The target is the mRNA interferase RelE/StbE from Actinomycetes.

Target sequence: MTYEIIWEPRATNAALRFLKDDPVGLSAVYETVDTLAAEPRPANSIPYGSDDVLRLHIGDYRILYLIDDDVIRILVTHLGRVT

Starting minibinder: DEEEEEELVKIAISLMRRTKSKSFAEFLMHVLLKMLRKALKRGNSRIASIVSEAIDIGADIFRRKFGVDFFEQ

Structure prediction before any mutation:
């Protein structure tokens, strides 16, 4: 079963801000987020306030995403970077 | 800031060639399209031409890697 991954505008706008100075790191973010399609709740993803809102660390990046099991969809809602 | 735009185009195409992620490739195409819209709004025909050429290259890479036309999905 494969979840559809949708990046919300707030998250893609953040990705655009990081693209120029960290293209390799950002590529790794997208590659890791892609793996959520087959494994929405990996061991290294931590519930954030509810069972359906999760946080994932990828290098210096933090991803917040929402799982909707009814329509088999993941919404990437926030991308931040620790600096 | 034409130098920064030209650098970003080069980065985007380099990443298009290397990435295995369809979602990342889609993001990169959207970046190029946003740059094109901005260049056209400003009347910067030189940047618009550079970005338009990059979009054609990116679309070809996308089709070769993922088996679908970016603009038809």
């Amino acid at each position: 079963m494969t979840y559809e991954i949708i990046w919300e505008p707030r998250a893609t706008n953040a990705a655009l801000r990081f693209l120029k100075d960290d293209p390799v790191g950002l590529s790794a973010v997208y590659e890791t987020v892609d793996t959520l399609a087959a494994e929405p709740r990996p061991a290294n993803s931590i519930p954030y306030g509810s069972d359906d809102v999760l946080r994932l660390h990828i290098g210096d990046y933090r991803i917040l995403y929402l799982i909707d099991d009814d329509v088999i969809r993941i919404l990437v809602t926030h991308l931040g970077r620790v600096t | 800031d034409e130098e920064e735009e030209e650098e970003l185009v080069k980065i985007a195409i380099s990443l298009m060639r290397r990435t295995k992620s369809k979602s990342f490739a889609e993001f990169l195409m959207h970046v190029l399209l946003k740059m094109l819209r901005k260049a056209l709004k400003r009347g910067n025909s030189r940047i618009a031409s550079i970005v338009s050429e990059a979009i054609d290259i990116g679309a070809d890479i996308f089709r070769r890697k993922f088996g679908v036309d970016f603009f038809e999905q």

All structures and effects on binding described here come from computation, not experiment.

## Variant 1: I11V/L28F

Each variant is built on and compared with the template, the best design so far, which at first is the starting minibinder. Binder I11, in helix 1, rests against target P23, and binder L28, in helix 2, against target L19. I11V/L28F is predicted to impair binding severely, so the template stays.

No reliable bound arrangement emerges. Valine may be too short, or phenylalanine too bulky, but the pair cannot tell us which matters.

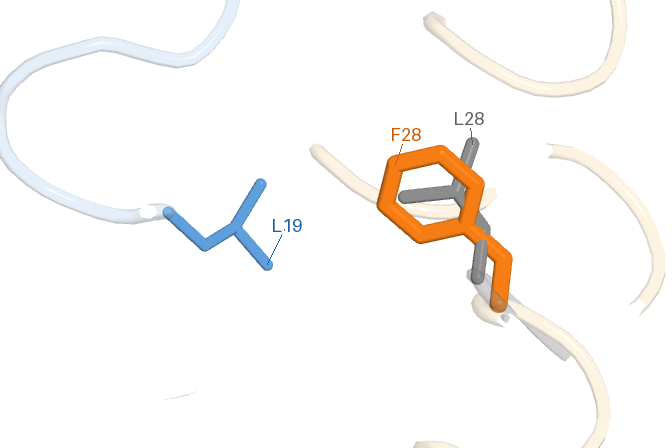
L28F beside target L19, with the old side chain in gray, the new one in orange and the target in blue. Throughout, dashed lines are the polar contacts of just the one model drawn; the text counts only contacts that most of the models share.

## Variant 2: L8E

Binder L8, in helix 1, also lies against target L19. L8E is predicted to impair binding and is dropped.

The glutamate leaves L19 and only grazes target K20, while binder S21 gains a contact with target E31. A nearby opposite charge is probably poor compensation for lost hydrophobic packing.

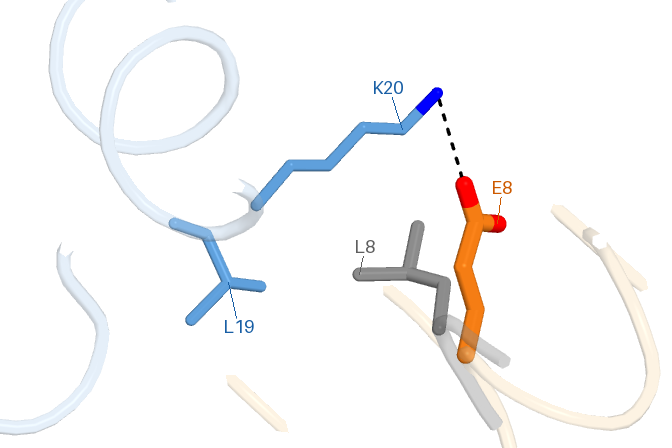
L8E with target L19 and K20.

## Variant 3: F24V

The ring of binder F24, in helix 2, lies across target L26, S27 and Y30. With F24V, binding is predicted to be greatly impaired, and the template keeps its phenylalanine.

The binder can no longer be placed with confidence. Valine likely cannot span this patch, and its branched side chain is also less suited to a helix.

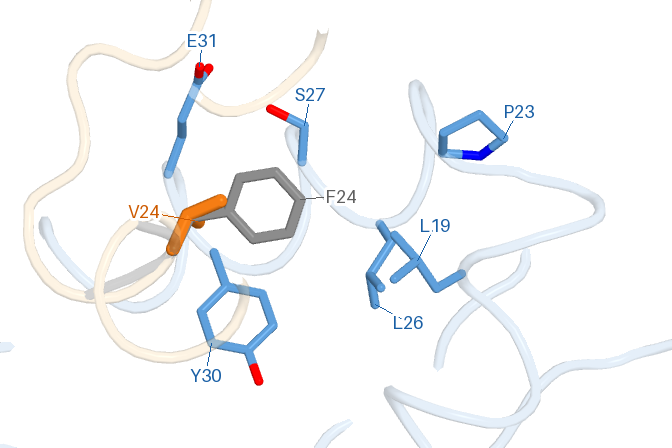
F24V overlaid on the template's pose, with target L19, P23, L26, S27, Y30 and E31.

## Variant 4: E4D/F24S/F27L/V31L

Binder E4 forms a salt bridge with target K20. Along binder helix 2, F24 covers target L26, S27 and Y30; F27 sits among target A15, L16, L19, L26 and Y30; and V31 meets target L16 and L19. Together, E4D/F24S/F27L/V31L are predicted to impair binding heavily, and none is kept.

The modelled complex is too uncertain to interpret. Removing both aromatic rings is a plausible cause, though the other changes may contribute.

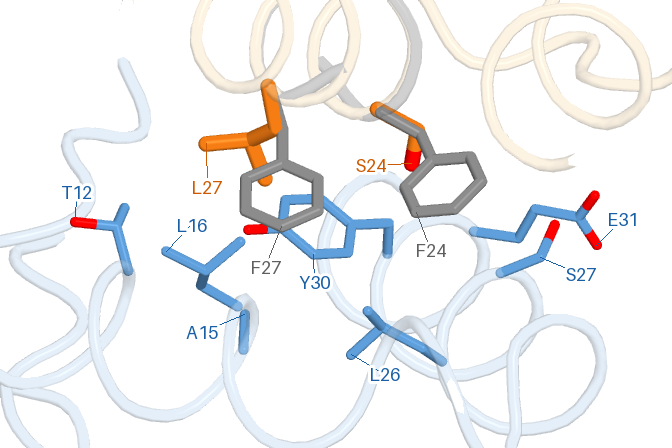
F27L and F24S overlaid on the template's pose, near target residues including L16, L26 and Y30.

## Variant 5: V31T/F71G

Binder V31 touches target L16 and L19, whereas F71, in the binder's tail, has no consistent target contact. The prediction is that V31T/F71G sharply impairs binding, leaving the template as it is.

No dependable pose is found. Threonine has valine's shape but would bring a hydroxyl next to two leucines. Glycine could separately disturb the binder's own packing.

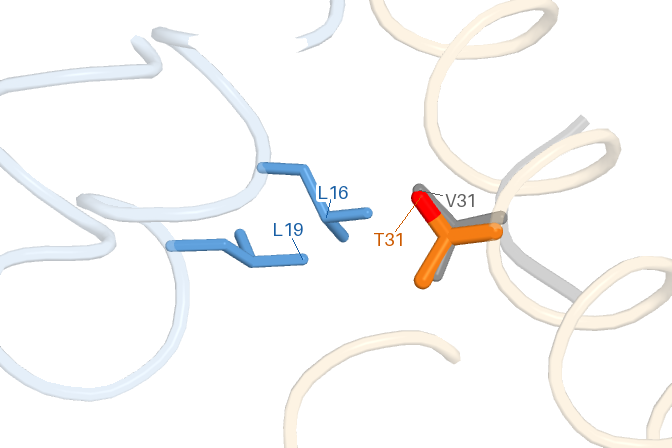
V31T with target L16 and L19.

## Variant 6: S23N

Binder S23, near the start of helix 2, hydrogen bonds to target D34. S23N is predicted to improve binding, and this variant becomes the template.

Asparagine keeps the hydrogen bond and also leans on target Y30. Elsewhere, target K20 gains a salt bridge with binder E7 and a contact with binder I11. The longer side chain seems to add packing while still satisfying its polar partner.

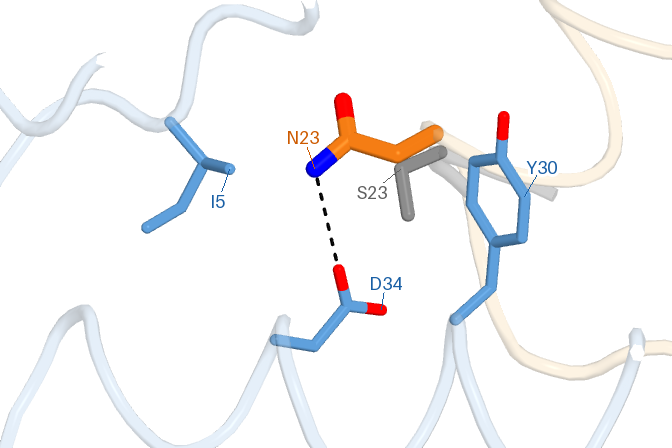
S23N with target I5, Y30 and D34.

## Variant 7: E4L/F27L

Binder E4 pairs with target K20, and in this template binder F27 touches target T12, A15, L16, L19, L26 and Y30. E4L/F27L is predicted to impair binding greatly and is discarded.

The binder's position becomes uncertain. Leucine cannot form a salt bridge at position 4 and probably underfills the ring's space at position 27. Either loss could be responsible.

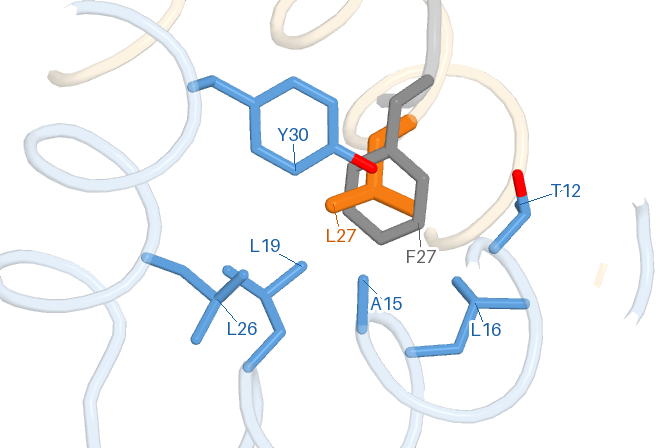
F27L among target T12, A15, L16, L19, L26 and Y30.

## Variant 8: I11W/T19I/N23G/L28A

Binder I11 contacts target K20 and P23, and binder T19, in a loop, brushes target S27. Binder N23 engages target Y30 and D34, while binder L28 meets target L19. I11W/T19I/N23G/L28A is predicted to impair binding severely, so the template stands.

There is no trustworthy complex to inspect. Tryptophan may crowd the interface, while glycine and alanine remove side chains that contact the target; the effects cannot be separated.

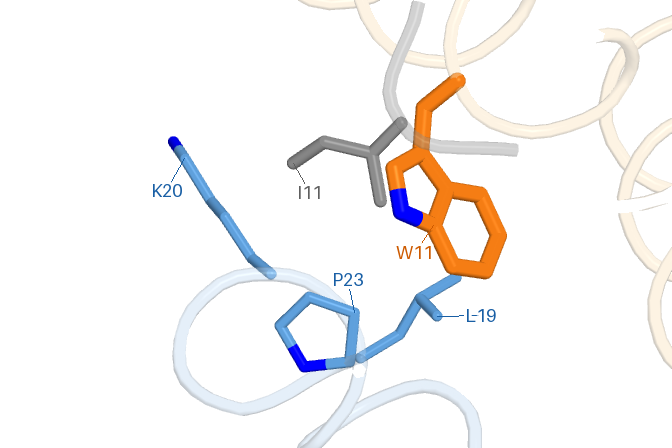
I11W with target L19, K20 and P23.

## Variant 9: A25S/K41A

Binder A25 and K41 both lie in helix 2, and neither makes a lasting contact with the target. A25S/K41A is predicted to improve binding, and both changes enter the template.

The new residues have no steady contacts either, and binder I11 loses its contact with target K20. The contacts do not explain this gain.

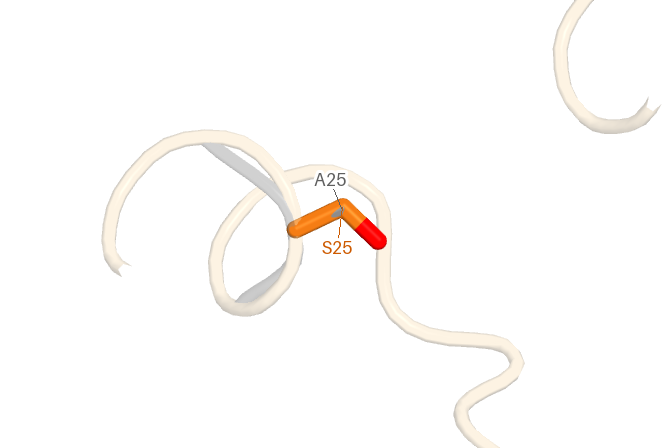
A25S, with no target residue close enough to draw.

## Variant 10: L15T/N23R/F24Y/F27Y

Binder L15, in helix 1, rests on target P23, and binder N23 meets target Y30 and D34. The binder's F24 and F27 together cover target A15, L16, L19, L26, S27 and Y30. Binding is predicted to be strongly impaired by L15T/N23R/F24Y/F27Y, which is not carried forward.

No convincing pose results. Each tyrosine adds a hydroxyl that could be costly to bury, but the shorter threonine or the charged arginine could also be at fault.

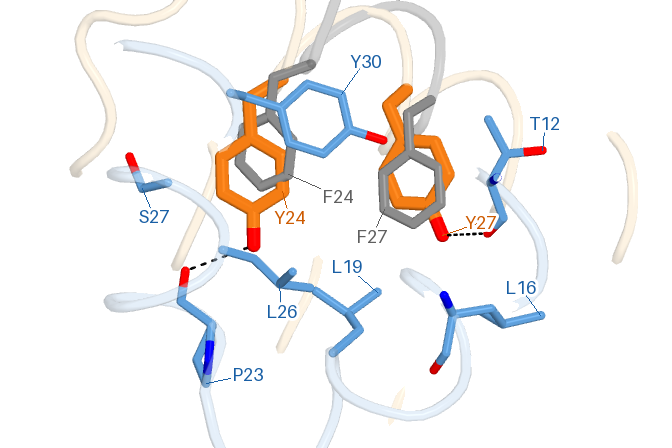
F27Y and F24Y near target residues including L16, L19, L26 and Y30.

## Variant 11: I11D/S21R

Binder I11 touches target P23, and S21, in the loop between the binder's first two helices, hydrogen bonds to target D34. I11D/S21R is predicted to impair binding drastically and is set aside.

Where the binder sits is unclear. Aspartate would put a charge against a nonpolar proline ring. Arginine, although opposite in charge to D34, may be too long to replace serine.

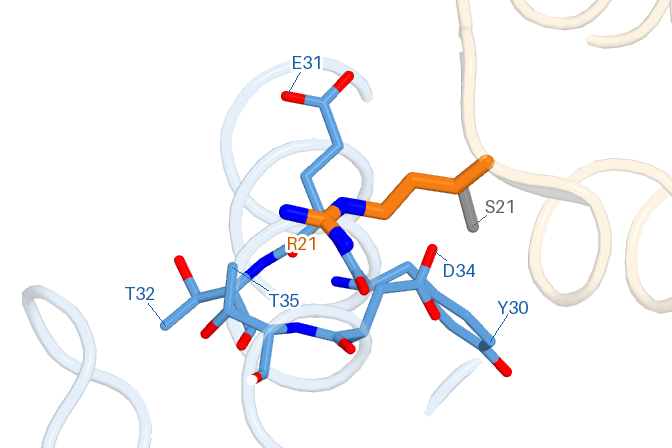
S21R overlaid on the template's pose, with target Y30, E31, T32, D34 and T35.

## Variant 12: N23R/A59S

Binder N23 lies against target Y30 and hydrogen bonds to target D34; binder A59, in helix 3, has no regular target partner. N23R/A59S is predicted to impair binding greatly, and the template is retained.

Arginine still touches Y30, but it hydrogen bonds to the backbone of target I5 instead of D34. Binder S59 gains no steady contact. Losing the D34 bond is the likeliest explanation, though an indirect effect of A59S remains possible.

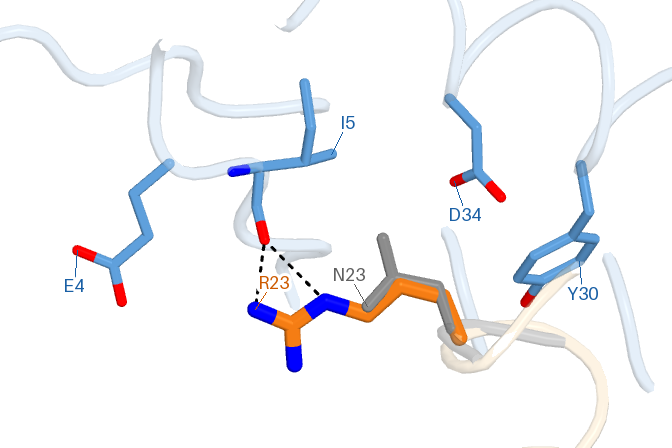
N23R with target E4, I5, Y30 and D34.

## Variant 13: L8F/A12I/R18N/F66W

Binder L8 contacts target L19. The binder's A12 and R18, in helix 1, and F66, in helix 3, lack persistent target contacts. As a set, L8F/A12I/R18N/F66W is predicted to improve binding and gives the new template.

Binder F8 reaches both target L19 and target K20. In the loop, the binder's own K20 gains a backbone hydrogen bond to target E31, and binder S21 settles against target Y30 and E31. The other three changed residues still make no steady contact. A larger hydrophobic group at position 8 plausibly helps, consistent with the setback from L8E, but it is never tested alone.

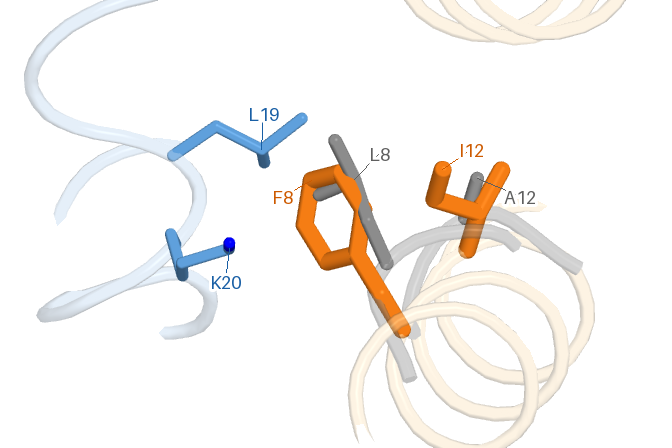
L8F and A12I with target L19 and K20.

## Variant 14: F27H

Binder F27 nestles among target A15, L16, L19, L26 and Y30. F27H alone is predicted to impair binding severely, so phenylalanine stays.

Histidine touches target W7, T12 and Y30 and hydrogen bonds to Y30, but it loses A15 and the leucines. Binder F24 picks up target L19. The smaller, more polar ring apparently suits this hydrophobic patch poorly, and a new hydrogen bond does not make up the difference.

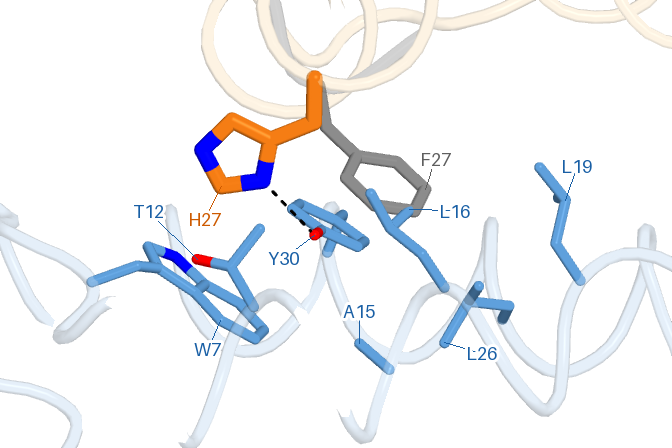
F27H among target W7, T12, A15, L16, L19, L26 and Y30.

## Variant 15: L33A/A59K

Neither binder L33, in helix 2, nor binder A59, in helix 3, touches the target consistently. Predicted binding improves with L33A/A59K, which becomes the template.

The replacements form no lasting target contacts, so the interface offers no explanation. An effect on the binder's fold or surface charge is conceivable.

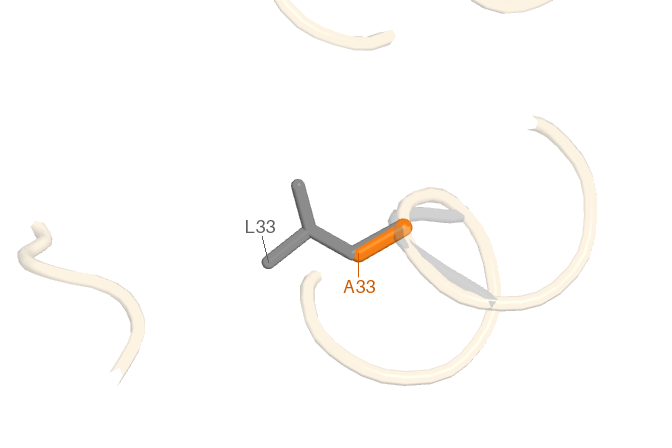
L33A, with no target residue near enough to show.

## Variant 16: S49R/I57E

Binder S49 and I57 sit in helix 3 without stable target contacts. S49R/I57E is predicted to leave binding essentially unchanged, and the template is kept.

Neither new side chain engages the target steadily, which may be why the added charges are tolerated.

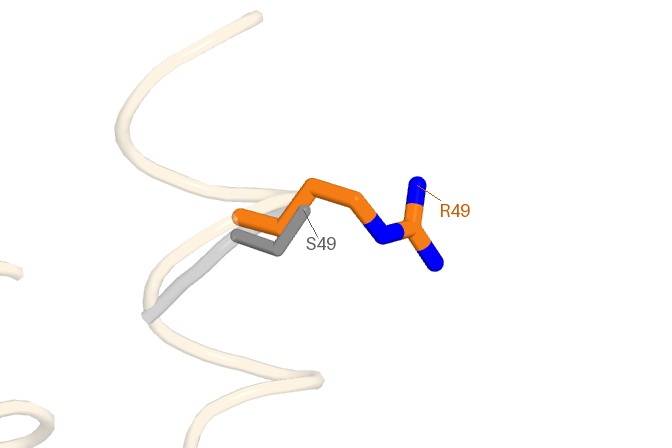
S49R, with no target residue within drawing range.

## What the predictions favor

The best design is variant 15, which carries L8F/A12I/R18N/S23N/A25S/L33A/K41A/A59K/F66W. Relative to the start, these changes are predicted to improve binding greatly, and the interface is modelled with confidence.

Final sequence: DEEEEEEFVKIIISLMRNTKSKNFSEFLMHVLAKMLRKALARGNSRIASIVSEAIDIGKDIFRRKWGVDFFEQ

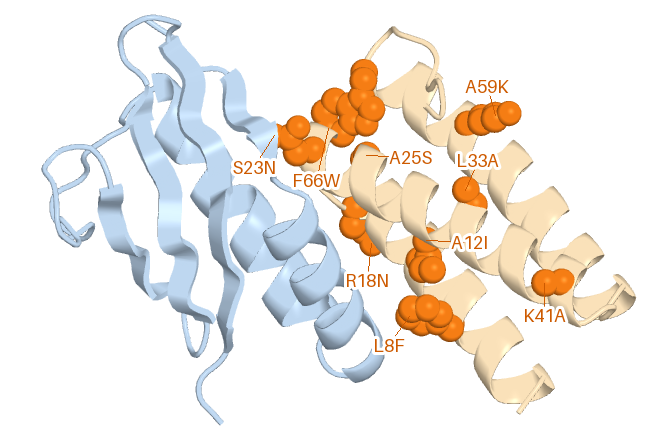
The final complex, with the target in pale blue, the binder in pale orange and side chains that differ from the start as orange spheres.

The predictions favor a hydrophobic binder face centered on two phenylalanines. Binder F27 covers target A15, L16, L19, L26 and Y30, and binder F24 covers target L26, S27 and Y30. Single changes support the importance of both. Around them, binder L28 and V31 meet target L19, binder V31 and K34 meet target L16, and binder I11 and L15 rest on target P23. Keeping these side chains looks prudent, though they are changed only in combinations or, for K34, not at all. Binder position 8 favors a hydrophobic residue against target L19, with phenylalanine in the best design.

At the polar edge, the predictions favor short, neutral hydrogen-bonding side chains facing target D34: serine at binder position 21 and, more clearly, asparagine at 23, which also reaches target Y30. They disfavor valine at binder position 24, histidine at 27 and glutamate at 8. Combined changes also caution against leucine at 27, tyrosines in place of the central rings, arginine at 21 or 23, and polar residues at 11, 15 or 31.